# A nanobody on a lysine-studded helix: mutations to predict

One lysine stands out on the patch of target surface studied here. It lies on a helix, and the starting binder meets it from two sides, with an acidic side chain and with a greasy one. Around it are more lysines, a few acids and some small hydrophobic residues.

The target is the ribosomal protein eL8/eL30/eS12/Gadd45 domain-containing protein from Archaea, and the binder is a nanobody. All the structures and binding effects below are computed predictions; none has been measured.

Target sequence: MEAKTETVAKIKKLIEDEKIVLGTNVTLKELKKGNLSKVYLSSNVPASVKEDIEHYAKIADVEVVVTQLTNEDFGVICKKSFLISVSGQKK

Starting binder sequence: QVQLQESGGGLVQPGGSLRLSCAASGTIIGKSVLGWYRQAPGKERELVASIFLRGGTDYAESVEGRFTISRDNVKNTLYLQMNSLKPEDTAMYYCRDLVSDSWGQGTQVTVSS

Predicted structure:
């Protein structure tokens, strides 16, 4: 697991640079297209979602990081009113 | 509108301690994600301590074991207890509400022998 402080700093930087996608469906879509360099998972990501992400990430040779952030923490630091279990770093 | 005001900085000798405070208005500290950043001369701001929605905390490796982030939800105030200070801790220290992206004006910490 990656430390919460390092993850927060990276996510805020990615948001500032417009280099992040938010949400499971969007992240899977961009991952399948080969548009991502890394995927972040919340600590409480559903197992089925984690398995799907890991499957396509392995095919695409993309690192998957399980963070110590809950989907609630992710939602608020990304300024969303919804929970975020999956986010992706754009190439 | 979120407003953050740091205080408690100063000049201290190596090995000394300081406690920084960040008084907040327009946000509820107990319902936000907050952090302390620092910026040394010629360097970018770096996040050194974080406190999360459920009260969990985390630290940059350079300060772990020496710094403690905490909050007082009654006073709506964030704290950074800084112990065993080193010259490399010299920086302007800022609190940030990581939900609203609001920053305080900063408080200077200078550690000199």
């Amino acid at each position: 697991m990656e430390a919460k402080t390092e993850t927060v700093a990276k996510i805020k930087k990615l948001i500032e640079d417009e280099k992040i996608v938010l949400g499971t469906n969007v992240t899977l879509k961009e991952l399948k297209k080969g548009n991502l360099s890394k995927v972040y998972l919340s600590s409480n990501v559903p197992a089925s979602v984690k398995e799907d992400i890991e499957h396509y990430a392995k095919i695409a040779d993309v690192e998957v990081v399980v963070t110590q952030l809950t989907n609630e923490d992710f939602g608020v630091i990304c300024k969303k009113s919804f929970l975020i279990s999956v986010s992706g770093q754009k190439k | 509108q979120v407003q953050l005001q740091e205080s408690g900085g100063g000049l201290v000798q190596p090995g000394g301690s300081l406690r920084l405070s960040c008084a907040a208005s327009g946000t509820i500290i107990g319902k936000s994600v907050l952090g302390w950043y620092r910026q040394a001369p010629g360097k970018e701001r770096e996040l050194v301590a974080s406190i999360f929605l459920r009260g969990g905390t985390d630290y940059a490796e350079s300060v772990e074991g020496r710094f403690t982030i905490s909050r007082d939800n009654v006073k709506n105030t964030l704290y950074l207890q800084m112990n065993s200070l080193k010259p490399e801790d010299t920086a302007m220290y800022y609190c940030r509400d990581l939900v609203s992206d609001s920053w305080g004006q900063g408080t200077q910490v200078t550690v000199s022998s």

Numbering simply runs along each chain as shown. The lysine is the target's Lys12. In the starting design, the binder's Asp101 forms a salt bridge with it and with Lys79, while the binder's Leu98 packs against it. Both belong to CDR3, the third of the variable loops. CDR2 covers the target's Thr5, Val8, Leu69 and Asp73, and CDR1 adds Val33 against Ile77.

Each trial mutates the parent, meaning the best design so far. Try to answer each question before reading on.

## Phenylalanine 52 to tyrosine

The binder's Phe52, in CDR2, packs on the target's Lys4, Val8, Leu69 and Asp73. If phenylalanine 52 to tyrosine goes into the binder, is the complex with the target more or less stable?

More stable, by prediction, so tyrosine 52 joins the parent. The new ring still packs on Val8, Leu69 and Asp73 but leaves Lys4. Nearby, the backbones of the binder's Leu47 and Ala60 gain hydrogen bonds to Thr5, while Ser50 and Asp58 lose some of theirs. Tyrosine keeps the aromatic ring and adds a polar group, but this mixed exchange of contacts does not clearly explain the gain.

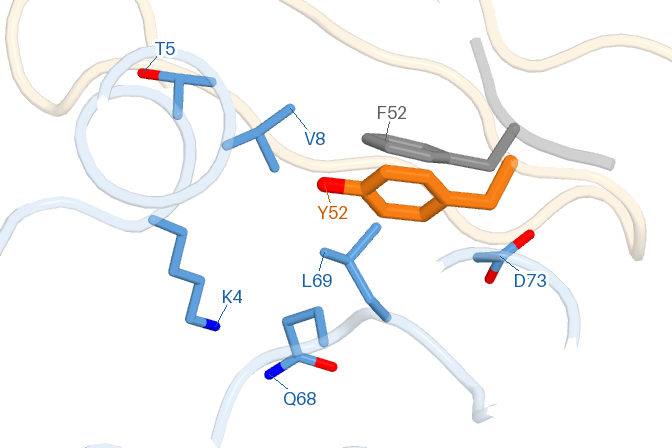
Phenylalanine 52 to tyrosine, with the old side chain in gray, the new one in orange and the target's Lys4, Thr5, Val8, Gln68, Leu69 and Asp73 in blue. These views use one predicted model apiece and draw its polar contacts as dashes; the text counts only contacts that most of the models share.

## Valine 99 to glutamate

The binder's Val99, in CDR3, packs on the target's Val76, one hydrophobic side chain against another. Is valine 99 to glutamate bad news for binding?

Yes, very bad news: predicted binding is far worse, and the parent stays as it is. The model offers no dependable position for the glutamate, so no new contacts can be read. A likely reason is that a charged side chain is a poor partner for a valine.

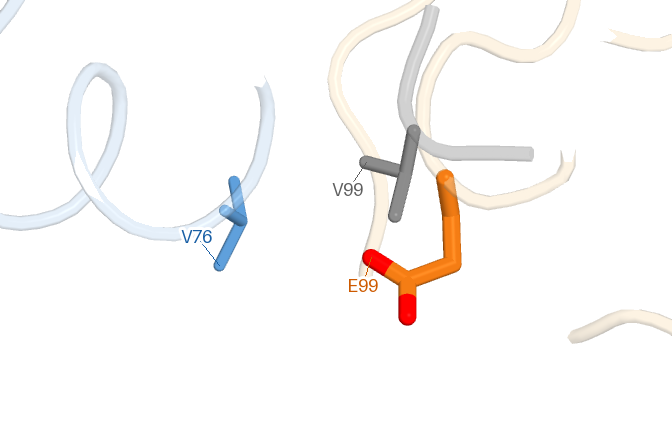
Valine 99 to glutamate, laid onto the parent's pose, with the target's Val76.

## Glycine 56 to arginine, tyrosine 59 to glutamate, valine 99 to glutamate

Two CDR2 mutations now accompany the one at position 99. The binder's Gly56 has no steady contact with the target, Tyr59 only grazes Thr5, and Val99 packs on Val76. Would you expect the three together to loosen the binder's hold?

Yes, they are predicted to loosen it greatly, and the parent is unchanged. None of the new side chains is placed reliably. Glutamate 99 probably accounts for much of the damage, since it is predicted to do great harm alone. What the other two contribute cannot be told from this trial.

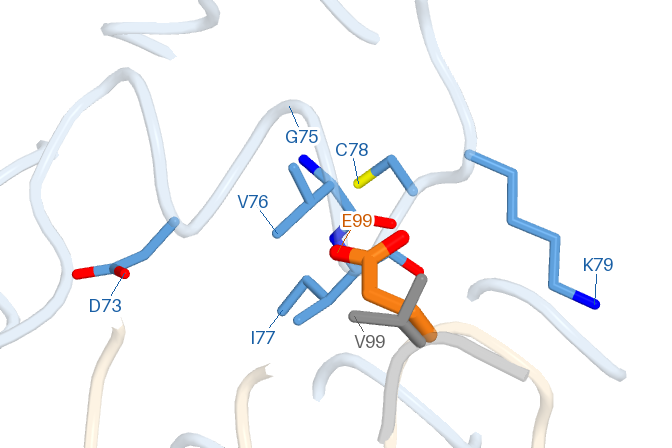
Valine 99 to glutamate, laid onto the parent's pose, with the target's Asp73, Gly75, Val76, Ile77, Cys78 and Lys79.

## Arginine 96 to threonine, leucine 98 to isoleucine, serine 100 to methionine

All three positions are in CDR3. The binder's Arg96 forms a salt bridge with the target's Glu16. Leu98 packs on Lys12 and hydrogen-bonds to it through its backbone, and Ser100 makes slight contact with Lys79. Does this triple mutation leave binding intact?

No, it is predicted to impair binding severely, so the parent stands. The new side chains have no trustworthy placement. Threonine carries no charge to pair with Glu16, which may be part of the trouble, but the trial cannot divide the blame among the three.

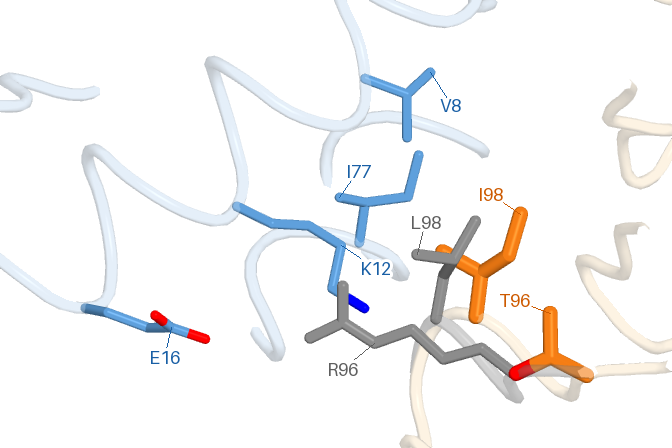
Arginine 96 to threonine and leucine 98 to isoleucine, with the target's Val8, Lys12, Glu16 and Ile77.

## Leucine 53 to phenylalanine

The binder's Leu53, in CDR2, packs on the target's Glu72, Asp73 and Val76, and its backbone hydrogen-bonds to Asp73. How should the leucine 53 to phenylalanine variant be ranked against the parent?

Far below it, according to the prediction, and the parent is kept. The phenylalanine has no settled position in the model. Both side chains are hydrophobic, so the likely difference is size and shape: the bulkier ring may not fit where leucine does.

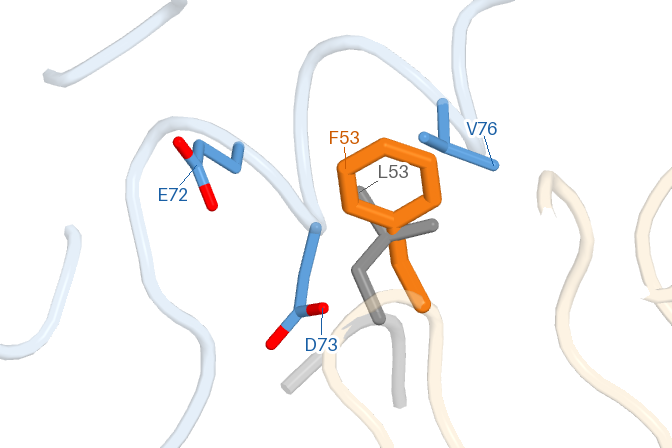
Leucine 53 to phenylalanine, with the target's Glu72, Asp73 and Val76.

## Aspartate 101 to glutamine

The binder's Asp101, in CDR3, forms salt bridges with both Lys12 and Lys79 of the target. Is the aspartate 101 to glutamine variant better, worse or the same as the parent for binding?

Much worse, the model predicts, and the parent does not change. Glutamine is polar but uncharged, so it cannot form a salt bridge with either lysine. That loss is the probable cause, although the variant's own contacts are too uncertain to describe.

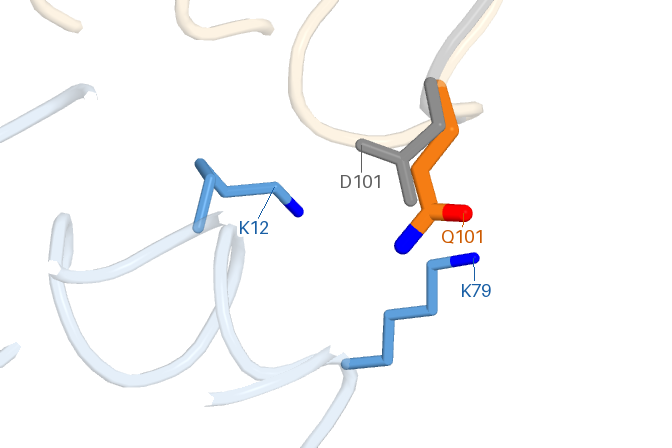
Aspartate 101 to glutamine, laid onto the parent's pose, with the target's Lys12 and Lys79.

## Leucine 53 to alanine

Back to the binder's Leu53, which packs on the target's Glu72, Asp73 and Val76. This time the side chain shrinks. If leucine 53 to alanine goes in, is the complex more or less stable?

Much less stable, by prediction, and leucine stays in the parent. Alanine is hydrophobic too, but it is probably too small to cover the surface that leucine covers. The model gives no firm pose to check this against.

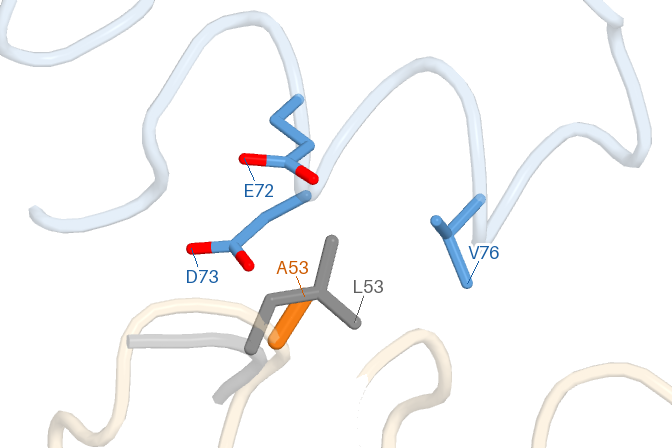
Leucine 53 to alanine, with the target's Glu72, Asp73 and Val76.

## Leucine 53 to tyrosine

The same binder position can also take a ring with a polar group. Leucine still packs there on the target's Glu72, Asp73 and Val76. Is leucine 53 to tyrosine bad news for binding?

Yes, the expected loss is again large, and the parent is retained. No reliable contacts can be assigned to the tyrosine. As with phenylalanine, a ring bulkier than leucine may be hard to fit here.

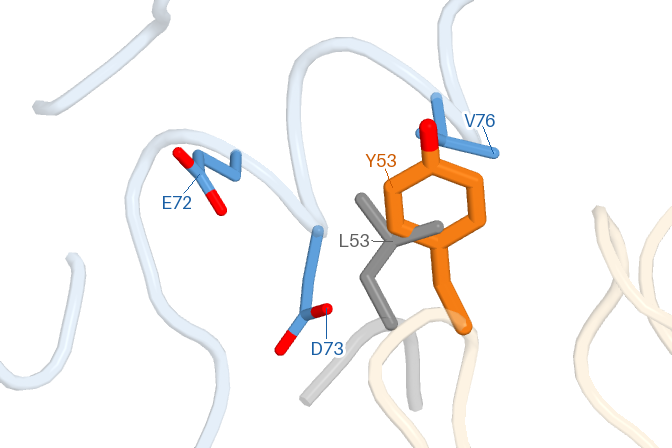
Leucine 53 to tyrosine, with the target's Glu72, Asp73 and Val76.

## Serine 50 to lysine, tyrosine 59 to tryptophan, aspartate 101 to valine

In the parent, the binder's Ser50 and Tyr59, both in CDR2, only brush the target's Thr5. Asp101 in CDR3 holds Lys12 and Lys79 through salt bridges. Would you expect these three mutations to loosen the hold on the target?

Yes, very much so in the prediction, and none is carried forward. The new side chains cannot be placed with confidence. Valine, like glutamine before it, has no charge to offer the two lysines, which probably contributes. The shares of the other two remain unknown.

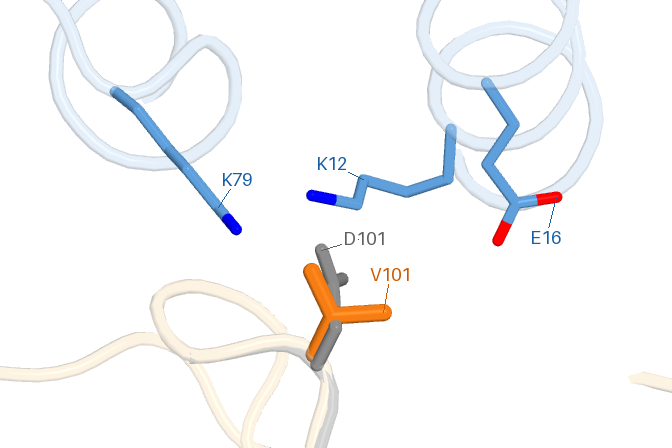
Aspartate 101 to valine, laid onto the parent's pose, with the target's Lys12, Glu16 and Lys79.

## Aspartate 58 to phenylalanine

The binder's Asp58, in CDR2, packs on the target's Lys4 and Gln68. Does aspartate 58 to phenylalanine leave binding intact?

No, predicted binding is far weaker, and aspartate stays. Phenylalanine still packs on Lys4 and adds Glu6, but the binder's Leu47 loses its contacts with Thr5 and Val8 and turns to Glu6 instead. The likely reason is the missing negative charge beside Lys4, which packing alone does not seem to replace.

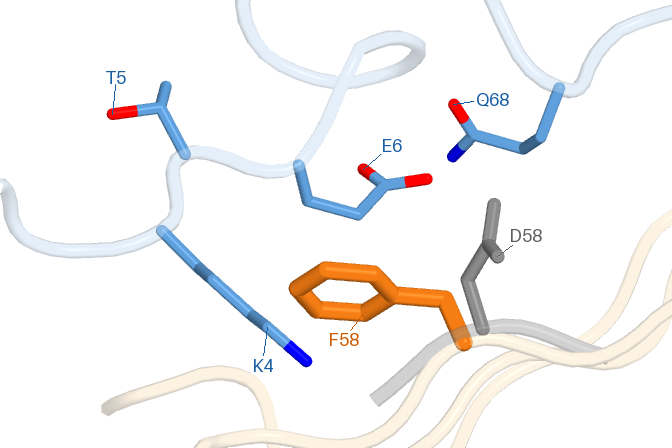
Aspartate 58 to phenylalanine, with the target's Lys4, Thr5, Glu6 and Gln68.

## Serine 50 to aspartate

The binder's Ser50 touches the target's Thr5 only lightly. How should the serine 50 to aspartate variant be ranked against the parent?

Below it, by a plain margin in the prediction, so serine remains. Aspartate makes light contact with Thr5 and Val8, which is hardly a loss of contact. A charge may simply be unwelcome where a small neutral side chain sat.

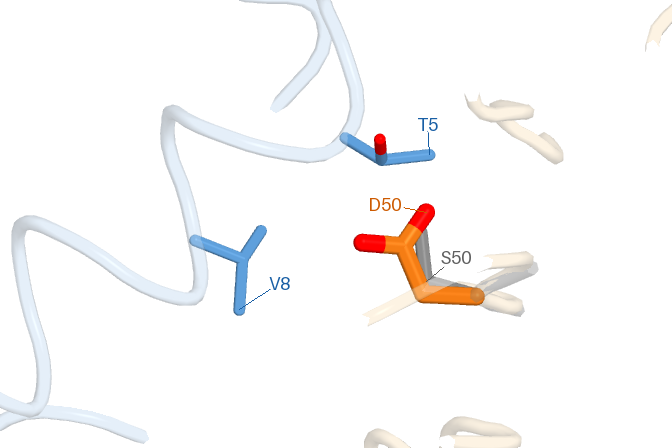
Serine 50 to aspartate, with the target's Thr5 and Val8.

## Isoleucine 29 to valine, glycine 56 to asparagine, tyrosine 59 to glutamate

The binder's Ile29, in CDR1, and Gly56, in CDR2, have no steady contact with the target, and Tyr59 only skims Thr5. Is this triple variant better, worse or the same as the parent for binding?

Better, the model predicts, and all three mutations join tyrosine 52 in the parent. Asparagine 56 now lightly touches Gln68, glutamate 59 still skims Thr5, and valine 29 touches nothing steadily. These small changes do not explain the gain, and it cannot be credited to any one of the three.

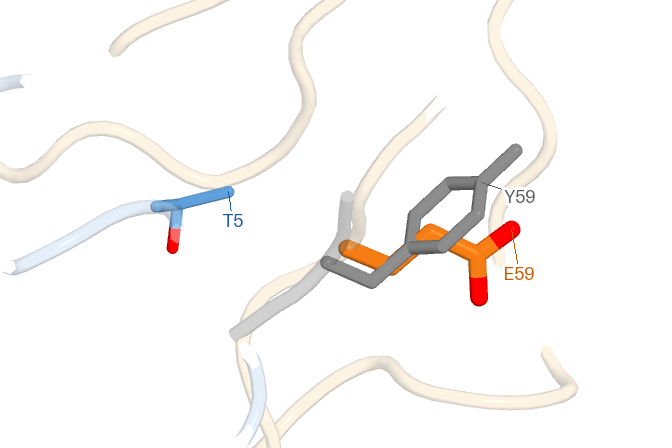
Tyrosine 59 to glutamate, with the target's Thr5.

## Leucine 53 to asparagine, aspartate 58 to histidine, valine 99 to glutamine

In the new parent, the binder's Leu53 packs on the target's Glu72, Asp73 and Val76, Asp58 on Lys4, and Val99 on Val76. If all three mutations go in, is the complex more or less stable?

Far less stable, by prediction, and the parent is unchanged. No new contact can be read with confidence. Two hydrophobic side chains become polar and an acid disappears from beside a lysine. Any of these could hurt, and the trial does not separate them.

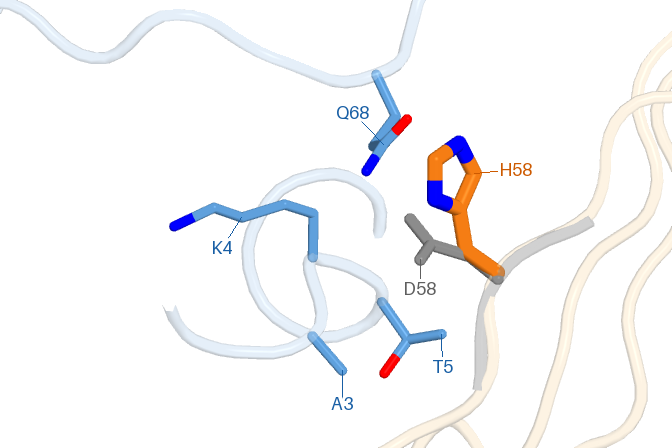
Aspartate 58 to histidine, laid onto the parent's pose, with the target's Ala3, Lys4, Thr5 and Gln68.

## Tyrosine 52 to asparagine

The binder's Tyr52 packs on the target's Val8, Leu69 and Asp73. Is tyrosine 52 to asparagine bad news for binding?

Yes, the predicted loss is large, and tyrosine is kept. Asparagine is polar but small and has no ring, so it probably cannot cover Val8 and Leu69 as tyrosine does. Its own position in the model is unclear.

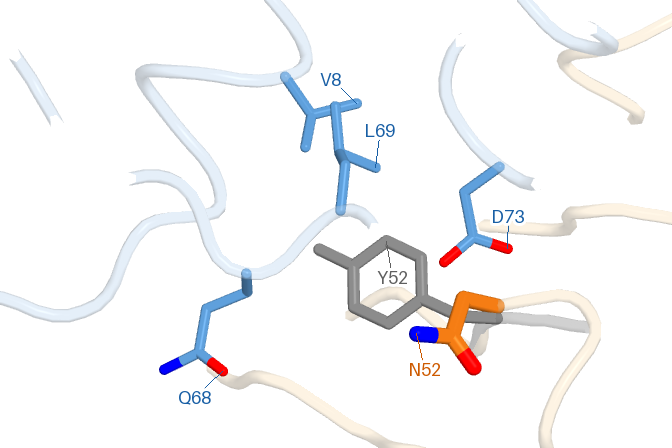
Tyrosine 52 to asparagine, laid onto the parent's pose, with the target's Val8, Gln68, Leu69 and Asp73.

## Aspartate 58 to asparagine, leucine 98 to phenylalanine, aspartate 101 to tyrosine

The binder's Asp58 packs on the target's Lys4, Leu98 packs on Lys12 and hydrogen-bonds to it through its backbone, and Asp101 bridges Lys12 and Lys79. Would you expect this trio to loosen the binder's hold?

Yes, drastically, in the prediction, and the parent stands. The variant's contacts cannot be resolved. Two negative charges facing lysines are gone, a plausible cause, but the larger side chain at 98 may matter as well.

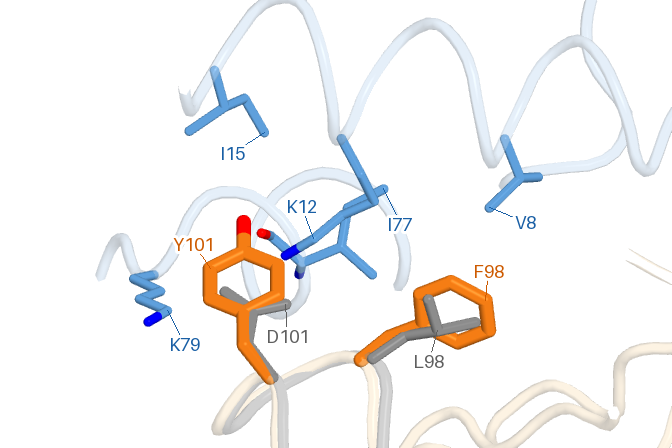
Leucine 98 to phenylalanine and aspartate 101 to tyrosine, laid onto the parent's pose, with the target's Val8, Lys12, Ile15, Ile77 and Lys79.

## Valine 33 to asparagine, tyrosine 52 to lysine, aspartate 101 to alanine

One mutation falls in each CDR. The binder's Val33 packs on the target's Ile77, Tyr52 on Val8, Leu69 and Asp73, and Asp101 bridges Lys12 and Lys79. Does the combination leave binding intact?

No, it is expected to damage binding badly, and nothing is carried forward. The model finds no convincing placement for the new side chains. The lost charge at 101 and the lost ring at 52 are both likely contributors, while the effect at 33 stays hidden.

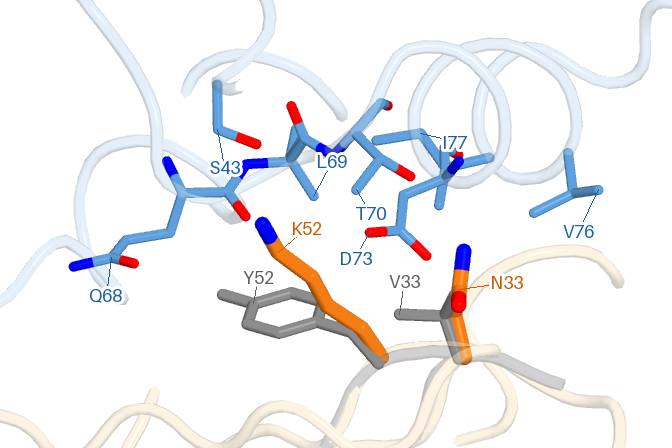
Valine 33 to asparagine and tyrosine 52 to lysine, laid onto the parent's pose, with the target's Ser43, Gln68, Leu69, Thr70, Asp73, Val76 and Ile77.

## Arginine 54 to serine

The binder's Arg54, in CDR2, packs on the target's Thr70 in the parent. How should the arginine 54 to serine variant be ranked against it?

Below it, with predicted binding plainly worse, so arginine stays. Serine makes no steady contact with the target. It is much shorter than arginine and probably cannot reach Thr70.

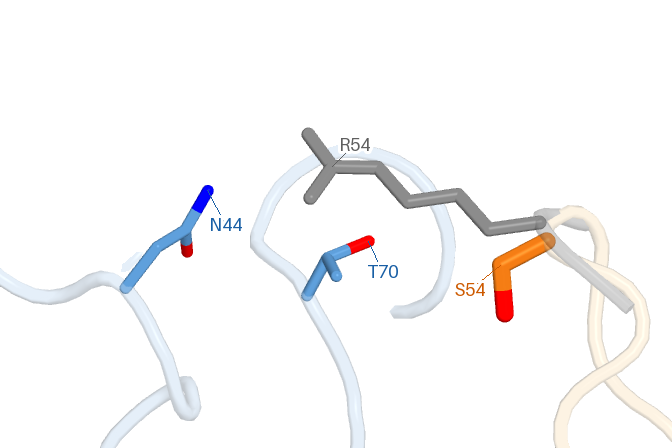
Arginine 54 to serine, with the target's Asn44 and Thr70.

## Leucine 98 to tyrosine

The binder's Leu98 packs on the target's Lys12, and its backbone hydrogen-bonds to the same residue. Is the leucine 98 to tyrosine variant better, worse or the same as the parent for binding?

Far worse, by prediction, and leucine is kept. Tyrosine retains the backbone hydrogen bond and packs on both Val8 and Lys12. Meanwhile the binder's Leu47 loses Val8 and Ala9, and Tyr52 loses Val8. The larger ring may be crowding its neighbors off this small hydrophobic patch.

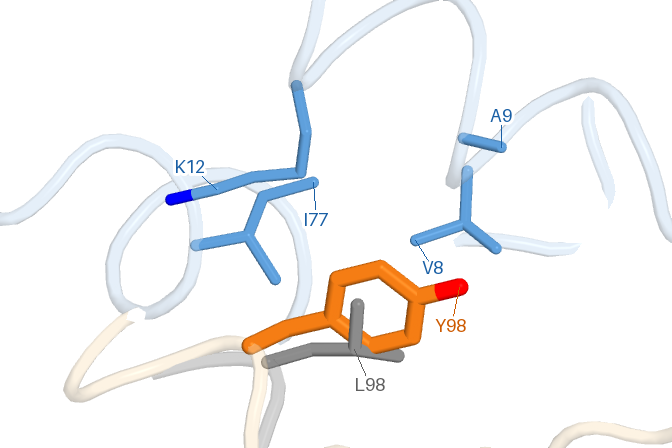
Leucine 98 to tyrosine, with the target's Val8, Ala9, Lys12 and Ile77.

## The best design

The overall best is the parent that carries valine 29, tyrosine 52, asparagine 56 and glutamate 59. It is predicted to bind far better than the starting design, though confidence in its modelled interface is only moderate.

Final binder sequence: QVQLQESGGGLVQPGGSLRLSCAASGTIVGKSVLGWYRQAPGKERELVASIYLRGNTDEAESVEGRFTISRDNVKNTLYLQMNSLKPEDTAMYYCRDLVSDSWGQGTQVTVSS

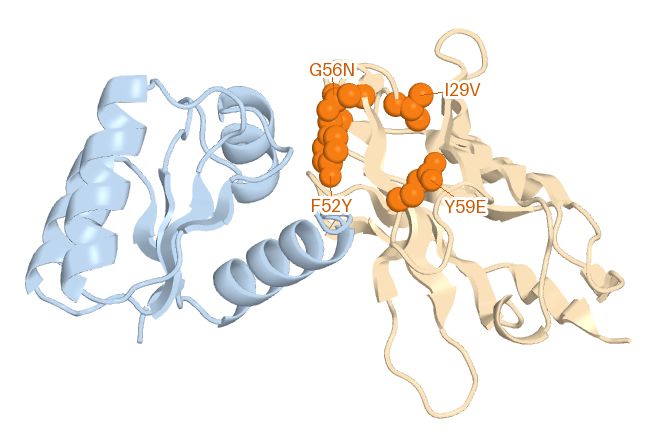
The whole final complex, with the target in pale blue, the binder in pale orange and the side chains that differ from the start as orange spheres.

## What this target wants from a binder

The predictions favor negative charge opposite the target's lysines. Aspartate 101, facing Lys12 and Lys79, and aspartate 58, beside Lys4, each fare far worse when replaced alone by an uncharged residue. Arginine 96 offers the matching positive charge to Glu16, but it is tested only in company, so its weight is uncertain.

They also favor hydrophobic side chains of the right size. At 53, leucine outranks alanine, phenylalanine and tyrosine, each tried alone. At 98, leucine clearly outranks tyrosine; isoleucine and phenylalanine appear only in losing combinations. Valine 99 suits Val76, and glutamate there is best avoided. Valine 33 against Ile77 looks sensible but is never tested alone.

Position 52 favors an aromatic ring, with tyrosine ahead of phenylalanine and asparagine far behind. Position 54 favors the long reach of arginine over serine. Position 50 favors small, neutral serine over aspartate, and lysine there appears only in a losing group.

Finally, the mutations at 29, 56 and 59 help as a set, at positions with little or no direct contact. Which of them matters remains an open question.